Mutations in an antibody Fv against a nuclear transport factor 2 family protein

Target, a nuclear transport factor 2 family protein from Pseudomonadota: MSNTTTAVDLLRRSLDRFLAKDMKGWTDLCAEDIVAEFPFAPPGSPTRIEGRPALYDYLRNYPEAIDIRSLPTLRAYCTEDPNVAIAEWSASGLVVSNGNPYDMSYATFVTFRDGLIVNYREYWNPQVFLKAMGAAGF

Starting Fv: VH: EVQLVQSGAEVKKPGASVKVSCKASGYLFYFAYIHWVRQAPGQGLEWIGGILYGFGTAVYRRKFQGRVTMTADTSTSTVYMELSSLRSEDTAVYYCARRGRAGRFGVWGQGTLVTVSS VL: DVQVTQSPSSLSASVGDRVTITCRSSQSIYNENLSYLFSWYLHKPGKAPQLLIYEASKRASGVPDRFSGSGSGTDFTLTISSLQPEDFATYYCMQAGSKTYTFGQGTKVEIK

Structure prediction before any mutation:
Amino acid sequence: MSNTTTAVDLLRRSLDRFLAKDMKGWTDLCAEDIVAEFPFAPPGSPTRIEGRPALYDYLRNYPEAIDIRSLPTLRAYCTEDPNVAIAEWSASGLVVSNGNPYDMSYATFVTFRDGLIVNYREYWNPQVFLKAMGAAGF
Amino acid sequence: EVQLVQSGAEVKKPGASVKVSCKASGYLFYFAYIHWVRQAPGQGLEWIGGILYGFGTAVYRRKFQGRVTMTADTSTSTVYMELSSLRSEDTAVYYCARRGRAGRFGVWGQGTLVTVSS
Amino acid sequence: DVQVTQSPSSLSASVGDRVTITCRSSQSIYNENLSYLFSWYLHKPGKAPQLLIYEASKRASGVPDRFSGSGSGTDFTLTISSLQPEDFATYYCMQAGSKTYTFGQGTKVEIK
């Protein structure tokens, strides 16, 4: 009897660590040469981060800003390339500084190499983010 | 434990601009908020505005809209506040502060005296 | 904008006195996820303001037990149960609103 780990399985593990607020554990799923991309990031913020240490530095205090409490939806897709997985997912929680609800939908494209994430591209709505953070209505 | 260290005192003439810096001596993560508060001589504390550090988005109190600009340089862990068209009533000590849970200001810079005189 | 009215503007007191300072906001500042977005600060000349109380009633780290905060709705109170020599300062309340941050005008606590 054999178990086969798929790209979708590894993607699901990453979301579990995100929900657990384990940013170090999340980046431990990444290759040292990971490239993370955030194409819809607002002007002045990173749209591309290269390397696991820089990615961890970017993410390590995320839970102190946004308290994610659930991932209400997840639809994961295999592709013709067994190393590529796609997910549509959502997160629900609150912004720690102001108590606003945080409700975000994501589209995520993940490429694996040797069981580690080598590319991570995540799309999210910057207007929803900035409104929740109170950037438009301090 | 972040500490905020501000630039030194400034003396300016009316009509000039001043740019005050606020540097984090520890890690200042991208999702941090930095606010600016001032106190003119004989007056209380007055909120000026705030910036979402890693995203560069700022909100200003209406009184300062059009005269204040807040920016961030993540490569140096520094936030700036620039106030233009200075008047004598802008003479004050300017503080930066990090916003925490429930909107509290728990960490403050040491203050920067800006004096506007002819 | 939310307005905050603080009283008294000044008071004279002796070491050991109980001191009460009040603030009233023009709108409720309750957040169902974070409680009241209301805080109190101590400010001495030449020093940065110091956080004393947050979420209306929680003491910040290192703040002595003699400081307490209370209140609900639009009315909030800072109490110093037994004034100490280091407590002579100006005190400010602040509310964190949806768009702006508003300080009370301050209360100067002076030695009698």

Heavy- and light-chain residues carry the prefixes H: and L:, while target residues have none. Numbering is sequential along each chain. Every structure and every effect on binding here is computed rather than measured.

In the starting model, CDR-H1 lays aromatic side chains along the target's helical surface from Asp57 to Ala65 and reaches Pro46, Phe129 and Met133. In CDR-H2, H:Leu52 meets Met133, and H:Phe55 sits against Pro42, Ser45 and Phe129. CDR-H3 and CDR-L1 hold the stretch from Leu94 to Gly99, largely through hydrogen bonds to its backbone. This Fv is the first lead.

1. L:lysine 99 to serine, in CDR-L3. Predicted binding surpasses that of the starting Fv. Neither side chain touches the target consistently in this comparison, but elsewhere H:Tyr33 gains a hydrogen bond to the Ala135 backbone. Removing a long, charged side chain may let the neighbouring loops settle closer to the target. This mutant becomes the current lead.

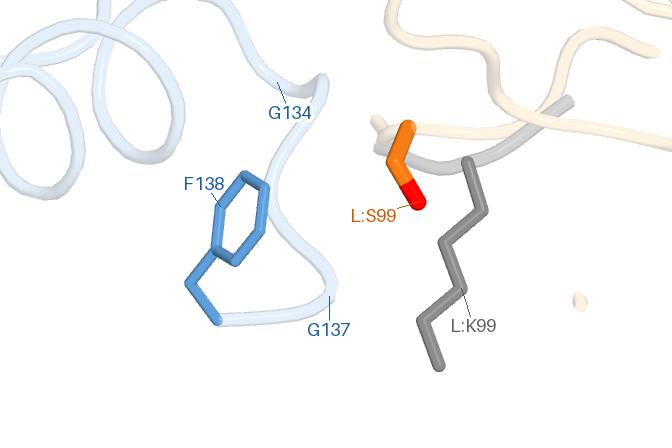
L:lysine 99 to serine, with the old side chain gray, the new one orange, and target residues Gly134, Gly137 and Phe138 blue. In every panel, a dashed line is a polar contact in that particular model; the text counts only contacts that most of the models share.

2. L:asparagine 33 to aspartate, in CDR-L1. The modelled grip is far looser than the current lead's. The asparagine rests against Leu94 and hydrogen-bonds to the Gly99 backbone. Aspartate has nearly the same shape but lacks the amide donor and adds a negative charge, a poor match for a backbone carbonyl. That explanation is an inference, since the mutant cannot be placed reliably on the target. L:Asn33 stays.

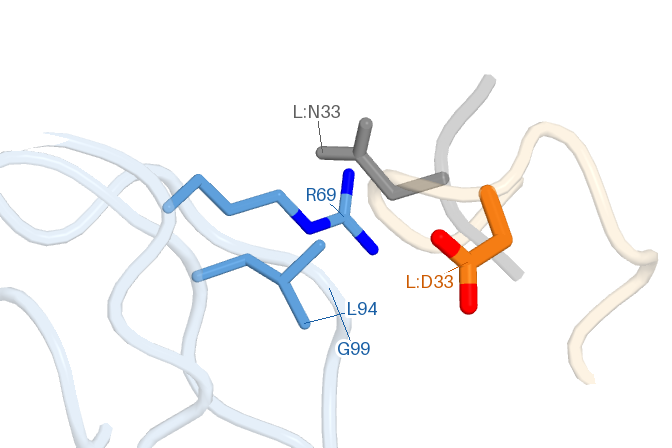
L:asparagine 33 to aspartate, laid onto the earlier design's pose beside target Arg69, Leu94 and Gly99.

3. L:serine 99 to glycine. The model expects binding to hold. Neither residue has a persistent target contact here, which suggests that the earlier gain owes more to removing lysine than to adding a hydroxyl. The current lead keeps serine.

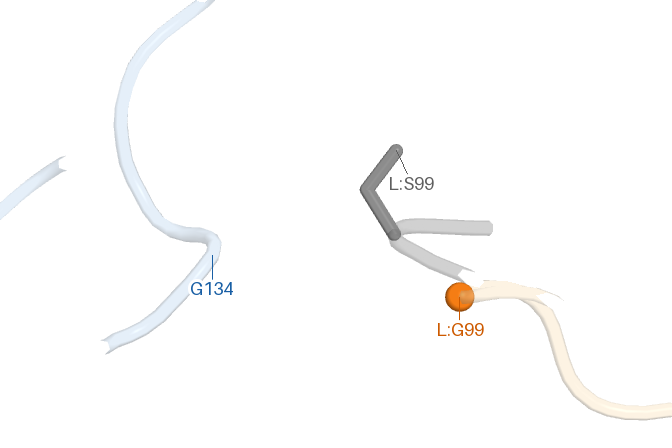
L:serine 99 to glycine, with target Gly134.

4. H:tyrosine 33 to tryptophan, in CDR-H1. Against the current lead, predicted binding is judged better. Tyrosine hydrogen-bonds to the backbone of Met133, Gly134 and Ala135 but lies against only Ala135. Tryptophan keeps the Met133 bond and spreads over the whole segment. Glycine and alanine leave this surface open, so coverage by a broad indole plausibly outweighs the lost bonds. H:Trp33 is carried forward.

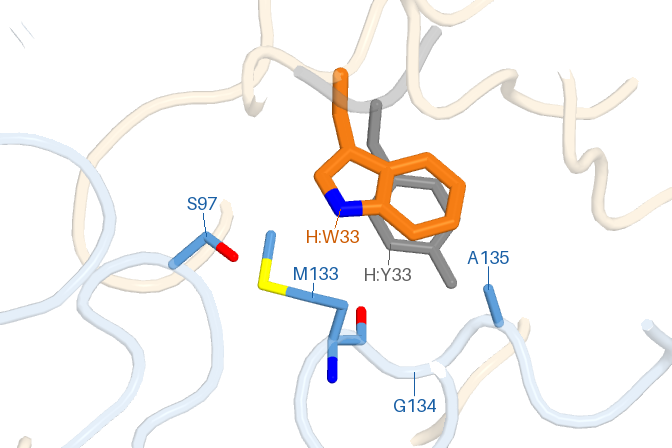
H:tyrosine 33 to tryptophan, with target Ser97, Met133, Gly134 and Ala135.

5. H:phenylalanine 29 to leucine and H:tyrosine 30 to valine, both in CDR-H1. Computed binding trails that of the current lead. H:Phe29 spans Tyr58, Asn61, Tyr62 and Ala65, whereas leucine reaches only Asn61. H:Tyr30 leans on Pro46 and Tyr58, whereas valine just grazes Tyr58. H:Phe31 also loses Ile66. The smaller aliphatic side chains seem to cover too little of this surface, though the cost cannot be divided between them. Neither is kept.

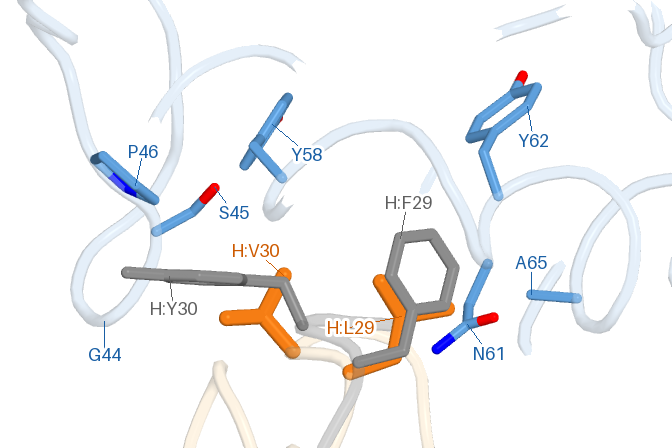
H:phenylalanine 29 to leucine and H:tyrosine 30 to valine, with target Pro46, Tyr58, Asn61, Tyr62 and Ala65.

6. H:tyrosine 30 to histidine. The predicted grip is about as tight as before. Histidine stays against Tyr58 but gives up Pro46, and H:Tyr27 loses its packing with Asp57. A smaller flat ring appears sufficient, perhaps because it still meets Tyr58. The current lead keeps tyrosine.

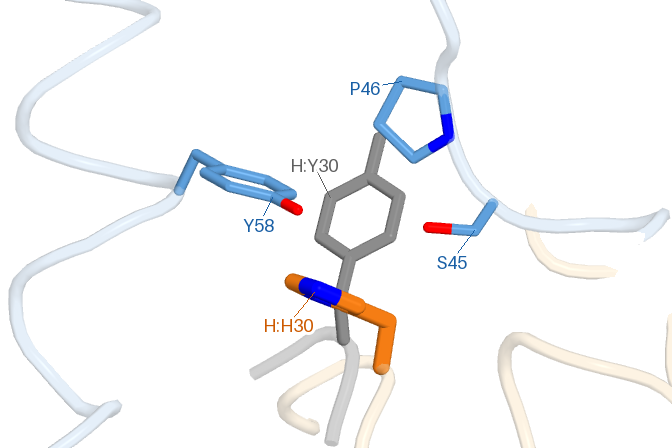
H:tyrosine 30 to histidine, with target Ser45, Pro46 and Tyr58.

7. H:arginine 99 to histidine and H:alanine 102 to tyrosine, both in CDR-H3. The model expects binding to fall sharply. Histidine touches Ser97 without the arginine's hydrogen bond, while tyrosine preserves the main-chain bond to Val96. Further away, L:Ser98 gains a backbone bond to Asn98 and L:Ser99 meets Gly134, but L:Asn33 loses its bond to Gly99, H:Phe55 leaves Trp124 and H:Phe31 leaves Ile66. Such scattered changes suggest a shift in how the Fv sits, which either mutation could cause. Both are dropped.

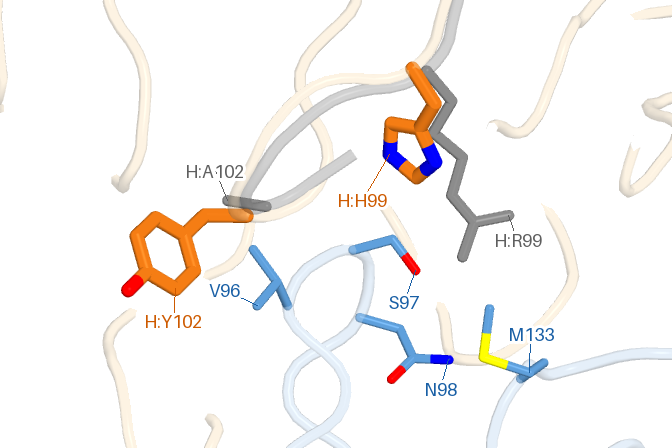
H:arginine 99 to histidine and H:alanine 102 to tyrosine, with target Val96, Ser97, Asn98 and Met133.

8. H:phenylalanine 55 to arginine, in CDR-H2. Compared with the current lead, computed binding is far worse. The phenyl ring occupies a mostly nonpolar patch formed by Pro42, Ser45, Trp124, Phe129 and Leu130. Arginine would bring a charge there with no acidic partner to offset the loss of water. The mutant yields no trustworthy bound structure, so this reading rests on the lead's contacts. H:Phe55 stays.

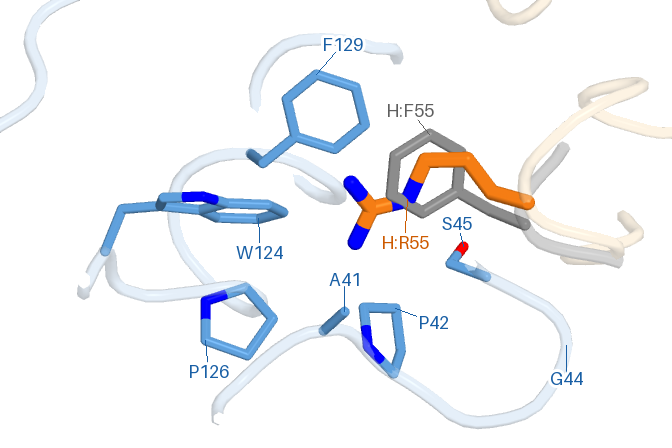
H:phenylalanine 55 to arginine, with target Pro42, Ser45, Trp124, Pro126 and Phe129.

9. H:tryptophan 33 to histidine and H:arginine 99 to asparagine. Predicted binding falls short of the current lead's. Histidine hydrogen-bonds to Ser97 and the backbone of Met133 and Gly134, but no longer covers Gly134 and Ala135. Asparagine loses the arginine's bond to Ser97 and only brushes that residue and Ala136. H:Thr57 also leaves Ala135. The result fits a preference for a broad ring at H:33, although that mutation is not isolated. The current lead stands.

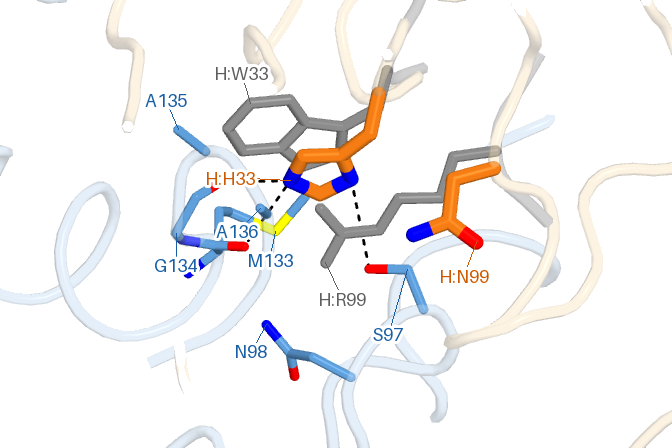
H:tryptophan 33 to histidine and H:arginine 99 to asparagine, with target Ser97 and Met133 through Ala136.

10. H:glycine 54 to threonine, in CDR-H2. The modelled grip is looser than before. Glycine makes a main-chain hydrogen bond with Ser45, while threonine only skims Gly44, Ser45 and Pro46. H:Phe29 loses Asn61 and Ala65, H:Phe31 trades Ile66 for Tyr58, and H:Thr57 gains Leu130. A branched side chain may distort the loop or hold it off the target, disturbing CDR-H1 too. Glycine is retained.

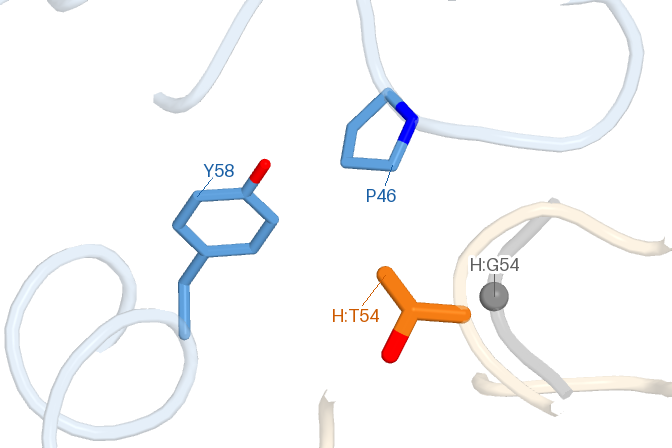
H:glycine 54 to threonine, with target Pro46 and Tyr58.

11. H:phenylalanine 29 to histidine. Binding is expected to hold. Of the phenylalanine's helical contacts, histidine keeps only Asn61. H:Phe31 moves from Ile66 to Tyr58, H:Gly54 loses its Ser45 bond, and H:Phe55 leaves Trp124. The wide reach of H:Phe29 thus looks dispensable, which casts suspicion on the valine in mutant 5. The current lead is unchanged.

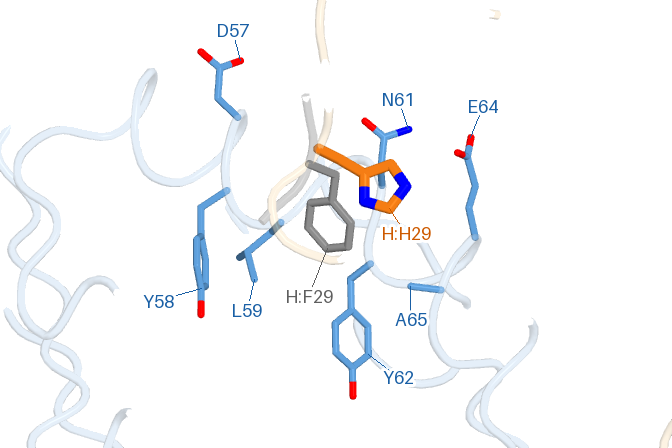
H:phenylalanine 29 to histidine, with target Tyr58, Asn61, Tyr62 and Ala65.

12. H:glycine 56 to arginine, in CDR-H2. Set against the current lead, predicted binding is better. Glycine has no lasting contact, whereas arginine reaches the Gly44 backbone with a hydrogen bond. A long donor side chain suits an accessible loop backbone and may explain the gain. Meanwhile H:Phe31 exchanges Ile66 for Tyr58, H:Gly54 loses its Ser45 bond, and H:Phe55 loses Trp124. This mutant becomes the current lead.

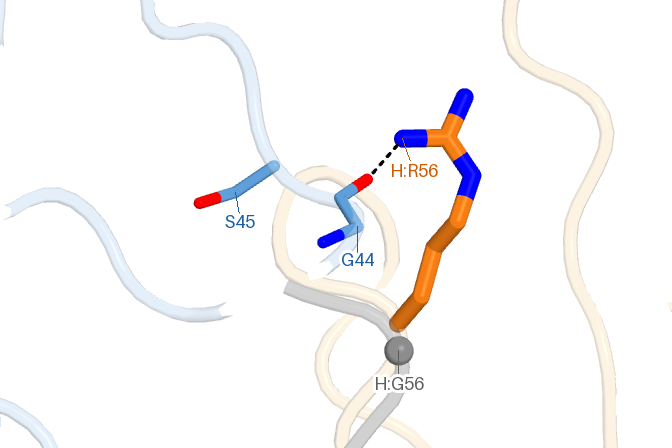
H:glycine 56 to arginine, with target Gly44 and Ser45.

13. H:phenylalanine 29 to serine. Computed binding resembles that of the current lead. In this background the ring touches only Asn61, and serine does the same, although H:Phe31 loses Tyr58. Bulk at H:29 appears to add little. The mutant does not replace the lead.

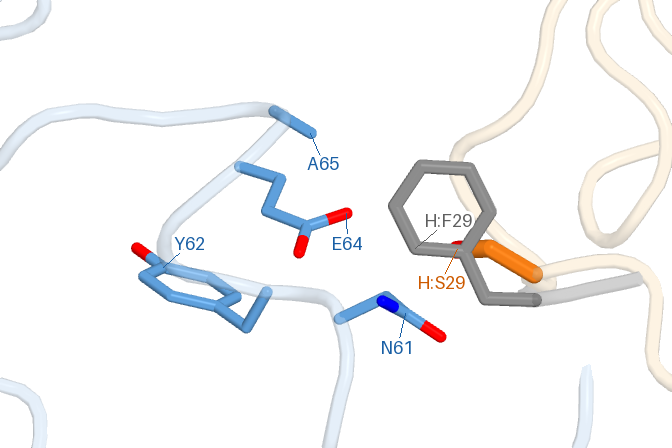
H:phenylalanine 29 to serine, with target Asn61, Tyr62, Glu64 and Ala65.

14. H:phenylalanine 29 to serine, together with L:tyrosine 101 to serine in CDR-L3. The predicted grip is tighter than before. H:Ser29 again meets Asn61, and neither residue at L:101 holds a target contact. H:Arg56 now also lies against Gly44, while H:Arg99 lets go of Ser97. Because H:Ser29 alone is neutral on the same lead, the gain points to L:Ser101, by itself or in combination. The contacts do not clearly explain it. Both mutations are carried forward.

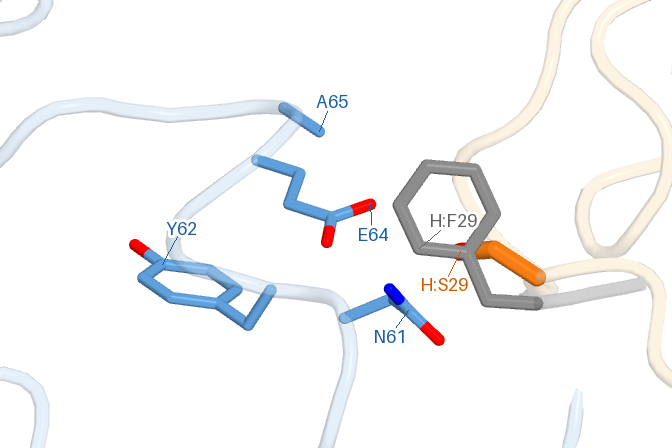
H:phenylalanine 29 to serine in the double mutant, with target Asn61, Tyr62, Glu64 and Ala65.

15. H:alanine 102 to serine. The model expects binding to stay level. The bond to Val96 runs between backbones and survives this small change. L:Asn33 switches its hydrogen bond from Gly99 to Arg69, L:Asn31 loses its bond to Asn98, and L:Leu34 gains Leu94, changes that may roughly cancel. Alanine stays.

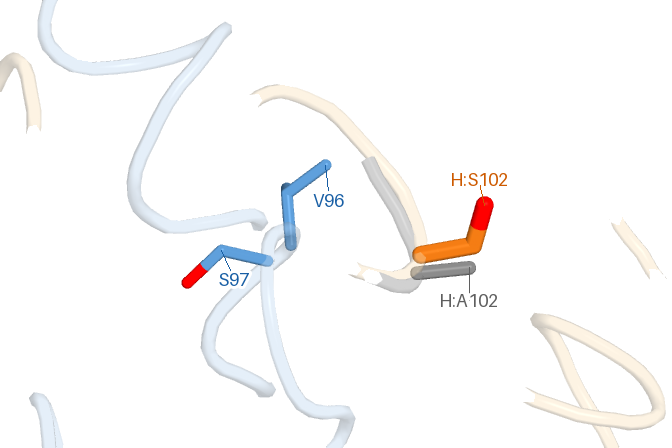
H:alanine 102 to serine, with target Val96 and Ser97.

16. H:arginine 56 back to glycine. Against the current lead, predicted binding is judged about equivalent. Both the hydrogen bond and the packing with Gly44 disappear. The advantage seen in mutant 12 may therefore depend on the background, and the contacts do not show why. The current lead keeps arginine.

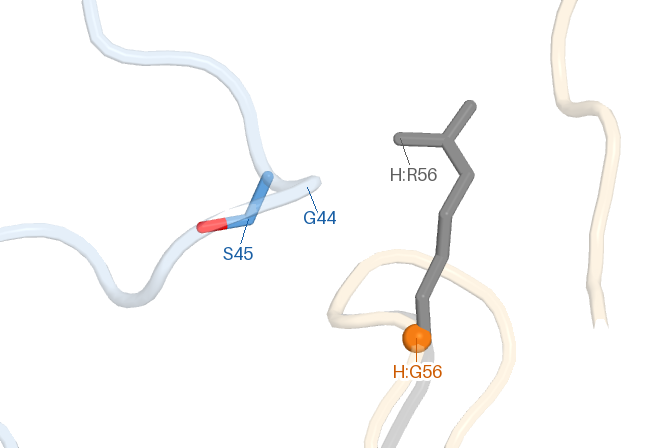
H:arginine 56 to glycine, with target Gly44 and Ser45.

17. L:serine 98 to aspartate, in CDR-L3. Modelled binding is similar to the current lead's. Aspartate keeps the bond from its own backbone to Asn98 but loses the serine's bond to Asn100, which apparently contributes little. Serine stays.

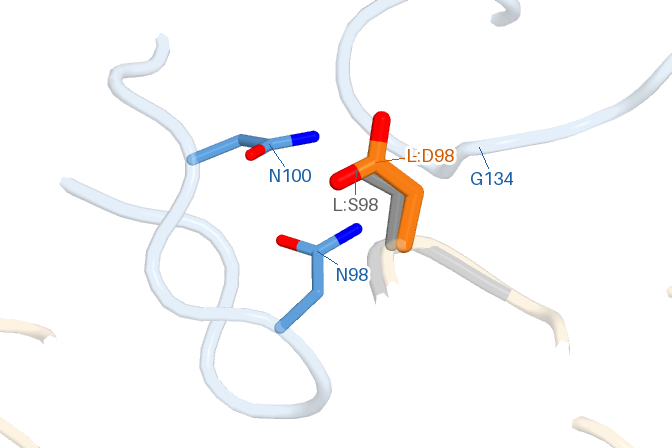
L:serine 98 to aspartate, with target Asn98, Asn100 and Gly134.

The best design overall is mutant 14, which carries H:Ser29, H:Trp33, H:Arg56, L:Ser99 and L:Ser101. Its predicted binding is far better than the starting Fv's, and its interface is modelled with confidence.

Final Fv: VH: EVQLVQSGAEVKKPGASVKVSCKASGYLSYFAWIHWVRQAPGQGLEWIGGILYGFRTAVYRRKFQGRVTMTADTSTSTVYMELSSLRSEDTAVYYCARRGRAGRFGVWGQGTLVTVSS VL: DVQVTQSPSSLSASVGDRVTITCRSSQSIYNENLSYLFSWYLHKPGKAPQLLIYEASKRASGVPDRFSGSGSGTDFTLTISSLQPEDFATYYCMQAGSSTSTFGQGTKVEIK

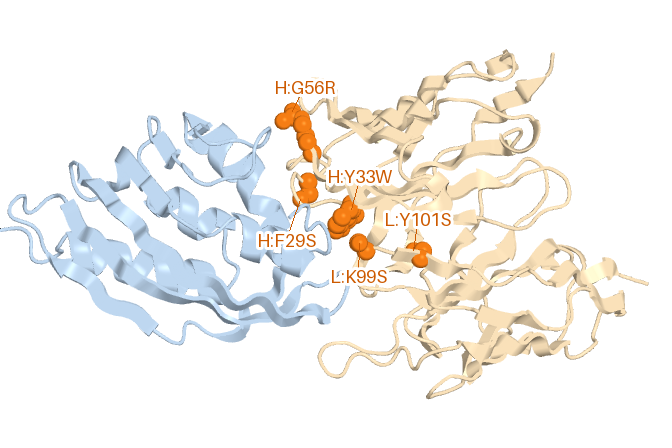
The final complex, with the target pale blue, the binder pale orange, and side chains that differ from the start as orange spheres.

The predictions favor aromatic coverage of this target's nonpolar surfaces: phenylalanine at H:55 between Pro42 and Phe129, tryptophan at H:33 across Met133 to Ala135, and probably a ring at H:30 against Tyr58. H:Tyr27 and H:Phe31 also cover the helical surface, though neither is varied. Along Val96 to Gly99, the models favor main-chain bonds from H:Ala102 and H:Gly103 and a neutral amide at L:33. Small residues suit L:99 and, at least alongside H:Ser29, L:101. There is more freedom at H:29, H:56 and L:98.

The predictions argue against arginine at H:55, aspartate at L:33 and threonine at H:54. They also disfavor the pairs H:Leu29 with H:Val30, H:His99 with H:Tyr102, and H:His33 with H:Asn99.